Nanobody substitutions against a J domain-containing protein from Nitrospina

The site on this Nitrospina J domain-containing protein is mostly helical and mixes aromatic and aliphatic side chains with lysines and arginines. A nanobody has to cover the greasy parts while leaving the nearby charges paired or solvated. All structures and outcomes below came from a structural model, so they are plausible predictions that no experiment has checked.

Target sequence: MFDKLFDWMKKNEPSKEAPPETAELTPEAKQALIKNWYATLGVPEGSDLGTCRRAWKQLLAKYHKDLISEDDDAQQEASRMTQRINEAYRGLQDELF

Starting nanobody: QVQLQESGGGLVQAGGSLRLSCAASGSIFDFSIMGWYRQAPGKQRELLASILFDGSAAYADSVKDRFTISRDNAKNTVYLQINSLKPEDTAVYYCNSDGISEDGREFNYWGQGTQVTVSS

Predicted complex (target, then binder):
Amino acid sequence: MFDKLFDWMKKNEPSKEAPPETAELTPEAKQALIKNWYATLGVPEGSDLGTCRRAWKQLLAKYHKDLISEDDDAQQEASRMTQRINEAYRGLQDELF
Amino acid sequence: QVQLQESGGGLVQAGGSLRLSCAASGSIFDFSIMGWYRQAPGKQRELLASILFDGSAAYADSVKDRFTISRDNAKNTVYLQINSLKPEDTAVYYCNSDGISEDGREFNYWGQGTQVTVSS
Repeated sequence: MFDKLFDWMKKNEPSKEAPPETAELTPEAKQALIKNWYATLGVPEGSDLGTCRRAWKQLLAKYHKDLISEDDDAQQEASRMTQRINEAYRGLQDELF
Repeated sequence: QVQLQESGGGLVQAGGSLRLSCAASGSIFDFSIMGWYRQAPGKQRELLASILFDGSAAYADSVKDRFTISRDNAKNTVYLQINSLKPEDTAVYYCNSDGISEDGREFNYWGQGTQVTVSS
């Protein structure tokens, strides 16, 4: 069962293509990104890291069954959502830590 | 029933290094954020570093130039490499696993801690 998560992580690793050329984030673009991370986790802007982590865990629990499902469509959707919530948590972790 | 077991602490001279290990049961290693905390006598427990199950790591500003968290998925183990140790790093170091189990149940487990003592 845990081999399935490991396989999912390898199968769904971020693209290995060279990243697009580094774009400078304006303060406005950075703030929009932070706002979207809070919205992705479903928590108020300004929530502390503990609140963000609890929300992340609840969202992961919601998708967990589909992540290990043999239904390819359900697994792909859960994979996309898990990547989004992980990205949001990582972004907020870097801002709030 | 031991869910997390820390090791690798000890007595070390200032400027030295230690590598702490935290072995997790398989059921609490995946779908989790693993973290290292420390608590010195008379102080609050503080978060030092965390790593998501996808390998993404973050660090407290106070330690980010000296500490490195890593994970070994084959061994269900996370590590904390602690370099350039100072007497102020003397504390009990705790491993934490916060996440969901294979059956979807939420958990938050702590290890018993490992003592790090840095002599001047």

Numbering runs sequentially along each chain, not by an antibody scheme. Each round modified the best nanobody so far, called the reference, which changed only where stated.

1. Phe31Ser with Leu52Ile made predicted binding much weaker. In the binder's CDR1, Phe31 had rested against target Leu5, Leu60, His64 and Leu67, while Leu52 in CDR2 met target Asn86 and Tyr89. The variant could not be placed reliably. Serine probably left the hydrophobic patch uncovered, though isoleucine's different branching may also have mattered.

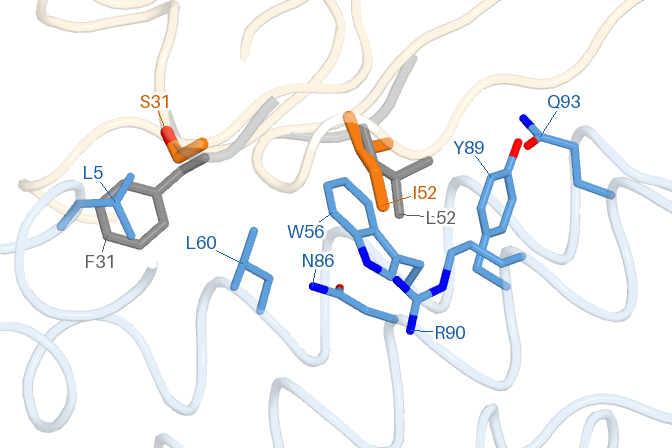
Phe31Ser and Leu52Ile on the reference pose near target Leu5, Leu60 and Tyr89, with old side chains gray, new ones orange and target residues blue. These views use one predicted model apiece and draw its polar contacts as dashes; some don't hold up in repeat predictions, and the text doesn't count them.

2. With Ser50Leu, Ala58Tyr and Asp98Glu, the modelled interface deteriorated sharply, leaving no dependable pose. Binder Ser50 had hydrogen-bonded to target Gln93, Ala58 had touched target Gln93 and Phe97, and Asp98 in CDR3 had formed salt bridges with target Arg53 and Lys57. Leucine cannot replace that hydrogen bond, and the longer side chains may have crowded the site.

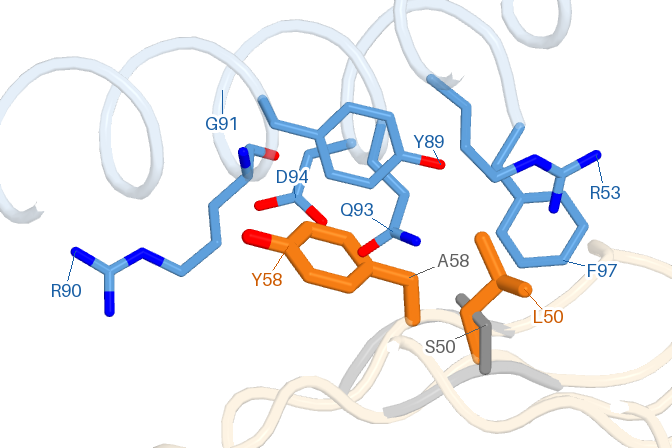
Ala58Tyr and Ser50Leu on the reference pose, near target Arg90, Gln93 and Phe97.

3. Ile100Ser, Asp103Tyr and Phe107Asp, all in CDR3, gave far weaker predicted binding and an uncertain placement. Binder Ile100 had covered target Leu60, Ala61 and His64, Asp103 had grazed that histidine, and the Phe107 backbone had hydrogen-bonded to target Lys57. Making two hydrophobic residues polar plausibly cost both contact and loop support.

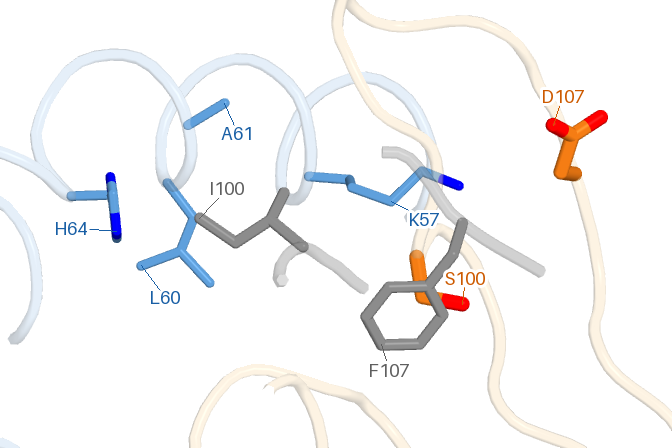
Ile100Ser and Phe107Asp on the reference pose, beside target Lys57, Leu60 and His64.

4. Phe31His, Phe53Leu and Glu106Tyr left the modelled interface much poorer, with no trustworthy geometry. Binder Phe53 had nestled among target Trp8, Met9, Trp56 and Leu60, and Glu106 had lain along target Lys57. A smaller leucine there and a more polar ring at binder position 31 may have filled the hydrophobic surface less well.

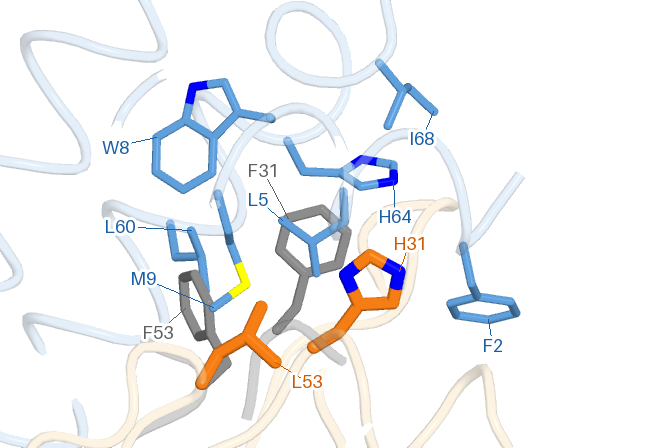
Phe31His and Phe53Leu on the reference pose, near target Leu5, Trp8 and Leu60.

5. After Gly99Glu and Phe107Trp, predicted binding was far weaker and the docking unresolved. Binder Gly99 had only brushed target Lys57, and Phe107 had bonded to it through the backbone. These contacts explain little, although extra bulk could have distorted CDR3.

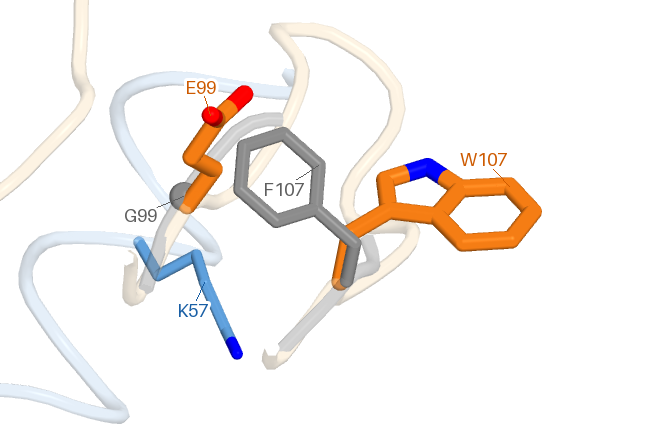
Phe107Trp and Gly99Glu on the reference pose, next to target Lys57.

6. Phe53Ala, Ser56Gln and Glu106Trp caused a large deterioration of the modelled interface, and no credible arrangement emerged. Alanine removed the binder ring that had met target Trp8 and Trp56, a likely cost. The other substitutions enlarged residues that had leaned on target Arg90 and Lys57, respectively, and may have contributed.

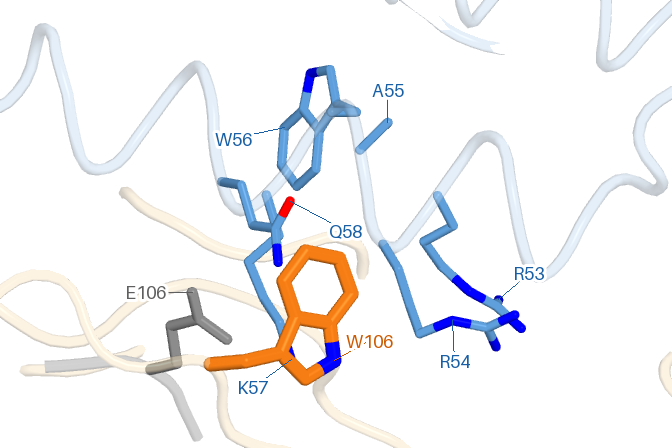
Glu106Trp on the reference pose, near target Arg53, Trp56 and Lys57.

7. Ser27Trp, Phe31Pro and Asp103Glu weakened predicted binding greatly, and the complex was poorly defined. Binder Ser27 had made no lasting contact and Asp103 very little. That casts suspicion on proline, which removed the ring from the target's leucines and would constrain CDR1.

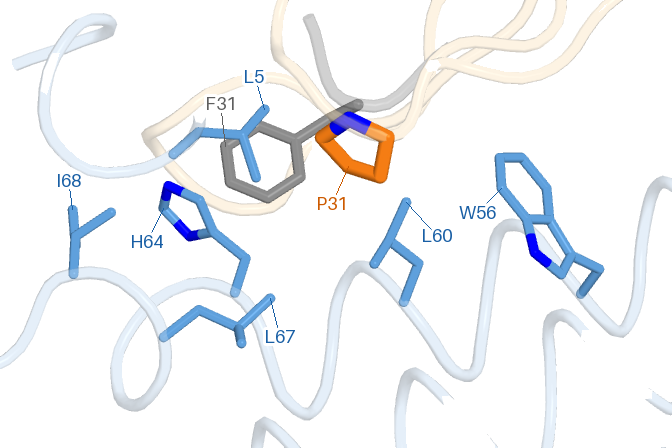
Phe31Pro on the reference pose, facing target Leu5, Leu60 and Leu67.

8. Ala58Gly, Glu106Pro and Phe107Tyr made predicted binding much stronger, and this variant became the reference. Binder Gly58 only skimmed target Arg90, Gln93 and Asp94, giving up alanine's contact with target Phe97. Pro106 still lay against target Lys57, and Tyr107 kept the backbone hydrogen bond to it. Elsewhere, binder Asp30 reached target Met1 and Asp54 reached target Trp8, while binder Ala60 left target Phe97. Glycine may have let CDR2 settle, and proline may have stiffened CDR3, but no substitution was tested alone.

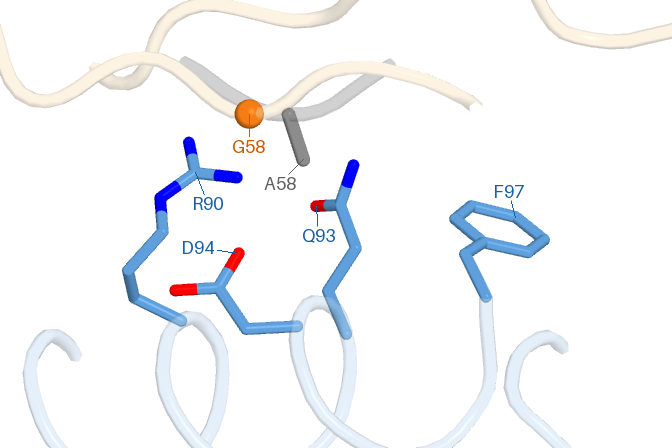
Ala58Gly beside target Arg90, Gln93, Asp94 and Phe97.

9. The modelled interface deteriorated markedly with Gly58Pro and Glu102Arg. Binder Pro58 pressed against target Gln93 and Phe97. Arg102 kept glutamate's contact with target Phe2, adding target Phe6 and a backbone hydrogen bond to target His64. The pose shifted, however: CDR2 gained contacts with target Asn86 and Arg90, while CDR1 lost contacts with target Met1, Leu5 and His64. The gains apparently did not make up for loosening CDR1.

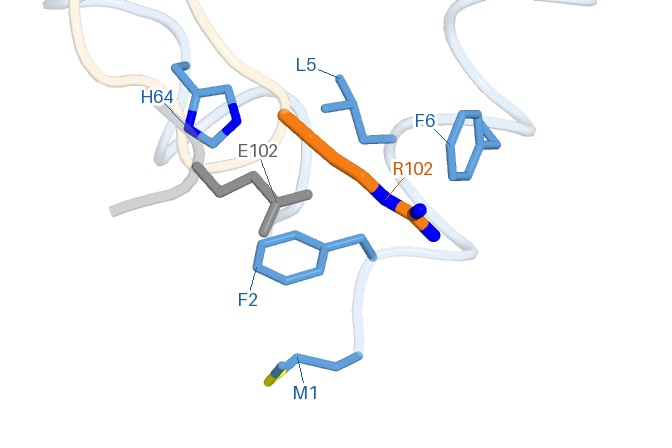
Glu102Arg near target Phe2, Phe6 and His64.

10. Ser32Val, Ser50Gln and Gly58Glu led to much weaker predicted binding. Binder Val32 lost serine's faint touch on target Trp56, and Gln50 traded hydrogen bonds with target Arg90 and Gln93 for one with target Arg53. Glu58 met target Phe97 and formed a salt bridge with target Arg90, but sat near target Asp94, whose like charge probably offset the benefit. The pose moved, and binder Phe31 again left target His64.

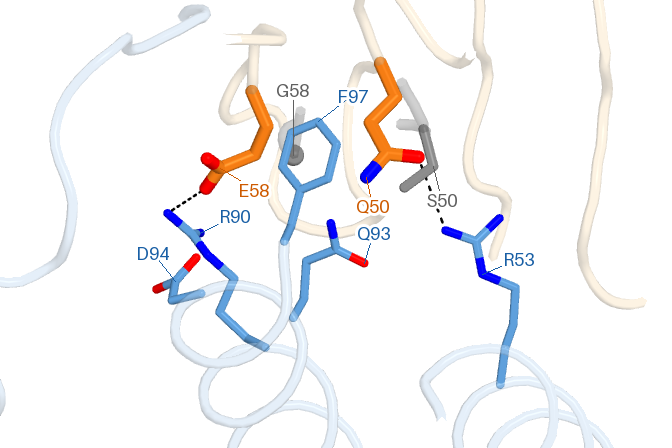
Gly58Glu and Ser50Gln among target Arg53, Arg90, Gln93 and Asp94.

11. Ser32Met, Ser50Gly and Glu102Tyr degraded the modelled interface severely, leaving the orientation in doubt. Glycine removed the binder hydroxyl that had bonded to target Arg90 and Gln93. Methionine and tyrosine added bulk near target Trp56 and Phe2, respectively, where room may have been limited.

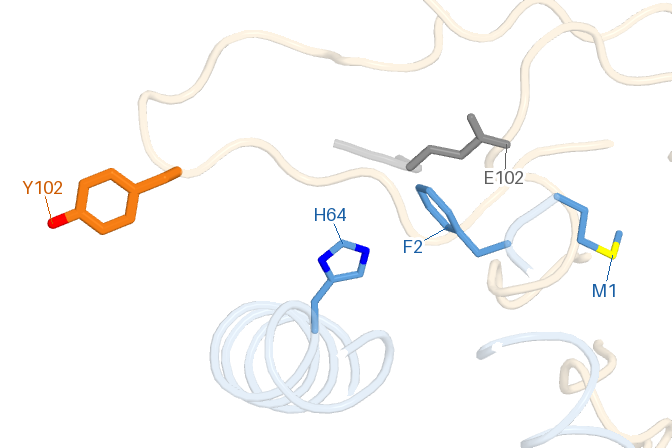
Glu102Tyr on the reference pose, near target Met1, Phe2 and His64.

12. Ser101Asn with Glu102Arg improved the modelled interface, and both were carried into the new reference. Binder Asn101, like serine, hardly reached target His64. Arg102 retained the contact with target Phe2 and added a backbone hydrogen bond to His64. Binder Ser56 gained contact with target Arg90, while Asp30 lost target Met1. Arginine's long aliphatic stem may suit the phenyl ring. Its presence here suggests that Pro58 was the problem in round 9, although Asn101 also differed.

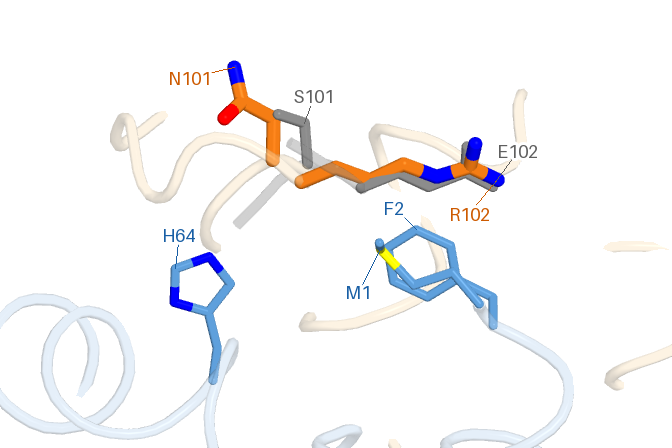
Glu102Arg and Ser101Asn near target Met1, Phe2 and His64.

13. Predicted binding fell steeply with Ser32Pro and Tyr107Thr, and no convincing pose remained. Binder Ser32 had scarcely met target Trp56, and Tyr107 had bonded to target Lys57 through backbone atoms that threonine also has. Altered loop shape is therefore a possible explanation.

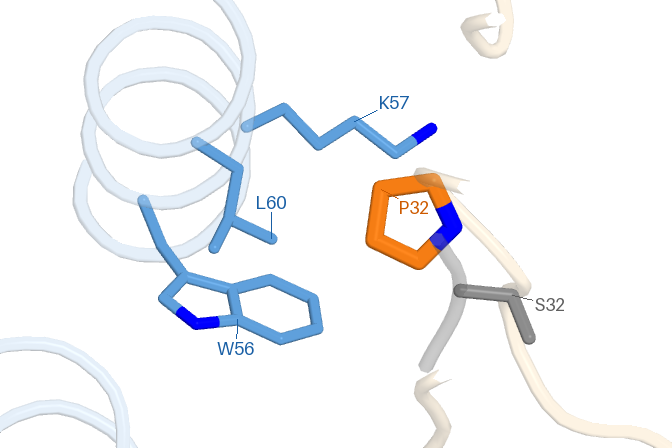
Ser32Pro near target Trp56, Lys57 and Leu60.

14. Asp54Ala, Tyr59Leu and Asp98Phe produced a far worse modelled interface that could not be positioned with confidence. Binder Asp54 had touched target Trp8, hydrogen-bonded to target Asn86 and paired with target Arg90, whereas Tyr59 had only grazed target Phe97. With Asp98 also gone, two carboxylates serving three target cations were lost, the likeliest cause.

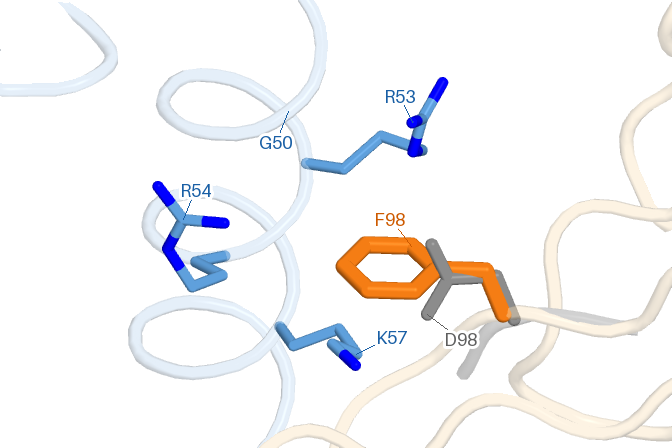
Asp98Phe on the reference pose, facing target Arg53 and Lys57.

15. Ser32Arg and Gly58Asn weakened predicted binding considerably, with an unreliable pose. Both binder positions had made only glancing contacts, Ser32 with target Trp56 and Gly58 with target Gln93, Asp94 and Phe97. Light contact need not mean spare room, and larger side chains may not have fitted.

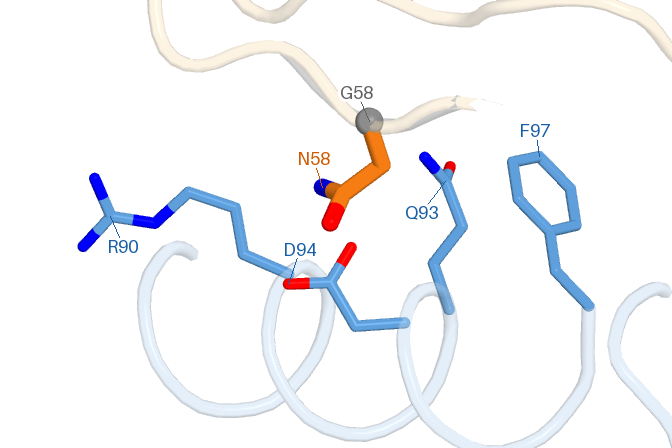
Gly58Asn on the reference pose, near target Gln93, Asp94 and Phe97.

16. With Gly58Ala and Asp98Asn, predicted binding was much weaker and the placement ambiguous. Asparagine kept aspartate's shape but lacked the charge for salt bridges with target Arg53 and Lys57. The starting design had docked with Ala58, which points toward the lost charge, though the restored methyl group may share the blame.

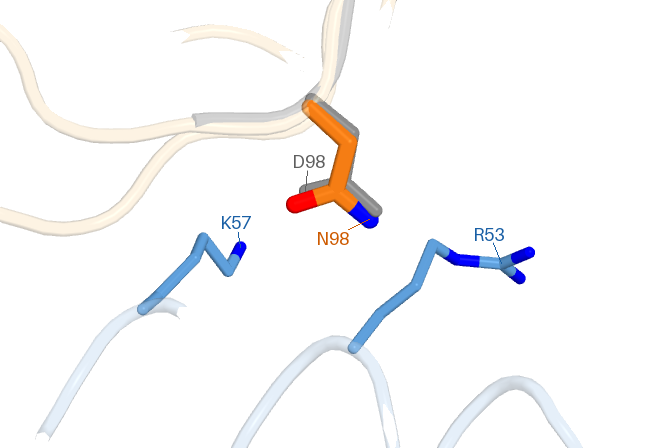
Asp98Asn on the reference pose, between target Arg53 and Lys57.

17. Asp98Tyr, Arg102Phe and Asp103Gln brought a steep decline in the modelled interface, with no settled binding mode. Tyrosine removed the same salt bridges, probably the main loss. Binder Arg102 had engaged target Phe2 and His64, while Asp103 had been at the edge of that histidine.

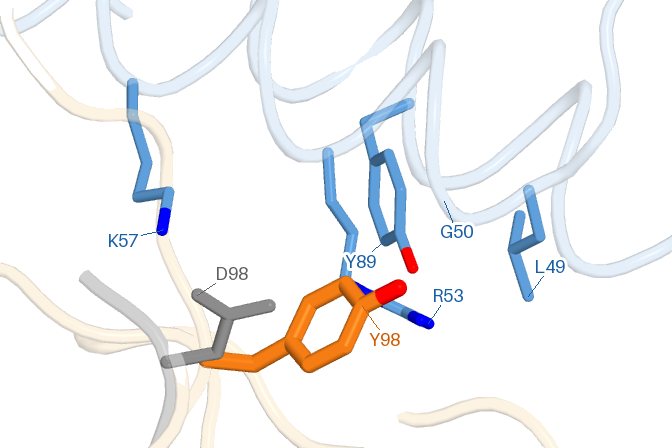
Asp98Tyr on the reference pose, near target Arg53, Lys57 and Tyr89.

18. Ile33Phe and Asn108Asp made predicted binding far weaker. Binder Ile33 had fitted against target Arg53, Trp56 and Tyr89, but phenylalanine kept only Arg53. Asp108 just reached target Lys57, where asparagine had no stable contact. Binder Leu52 and Asp54 both lost target Asn86, and Asp54 also lost target Trp8, suggesting that the bigger ring disturbed the neighbouring CDR2.

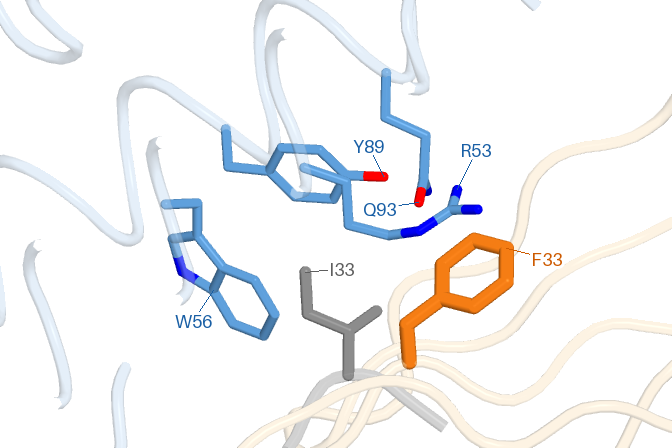
Ile33Phe near target Arg53, Trp56 and Tyr89.

The best design came from round 12 and carried Ala58Gly, Ser101Asn, Glu102Arg, Glu106Pro and Phe107Tyr. Its predicted binding was much stronger than that of the starting nanobody, and its interface was modelled with confidence.

Final nanobody: QVQLQESGGGLVQAGGSLRLSCAASGSIFDFSIMGWYRQAPGKQRELLASILFDGSAGYADSVKDRFTISRDNAKNTVYLQINSLKPEDTAVYYCNSDGINRDGRPYNYWGQGTQVTVSS

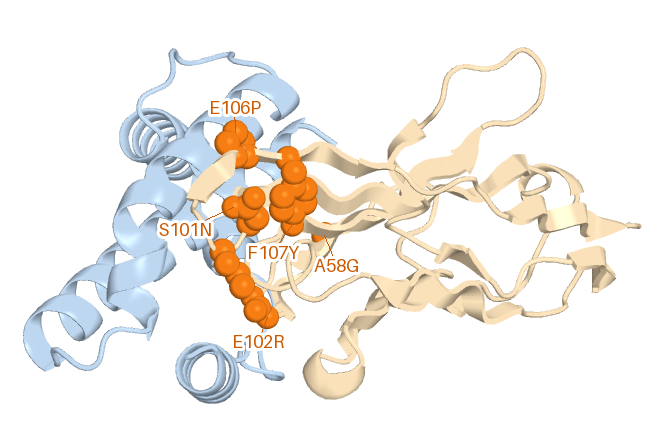
The final complex, with the target pale blue, the binder pale orange and side chains differing from the start as orange spheres.

Since substitutions always came in groups, preferences at single positions are inferences. The predictions favor covering the target's hydrophobic surface with binder Phe31 over Leu5 and Leu60, binder Phe53 among Trp8, Met9 and Trp56, and binder Ile100 along Leu60, Ala61 and His64. Binder position 33 appears to need a compact aliphatic residue against target Trp56 and Tyr89.

For the polar surface, they favor binder Asp98 at target Arg53 and Lys57, Asp54 at target Arg90 and Asn86, and Ser50 at target Gln93. Small residues at binder positions 32 and 58 also fared best, as did a CDR3 with Asn101, Arg102, Pro106 and Tyr107 that offered backbone hydrogen bonds to target His64 and Lys57. The changes to avoid, on these predictions, are removing the two phenyl rings, neutralizing the paired aspartates, adding bulk at binder positions 32, 33, 50 or 58, and placing an acid beside target Asp94.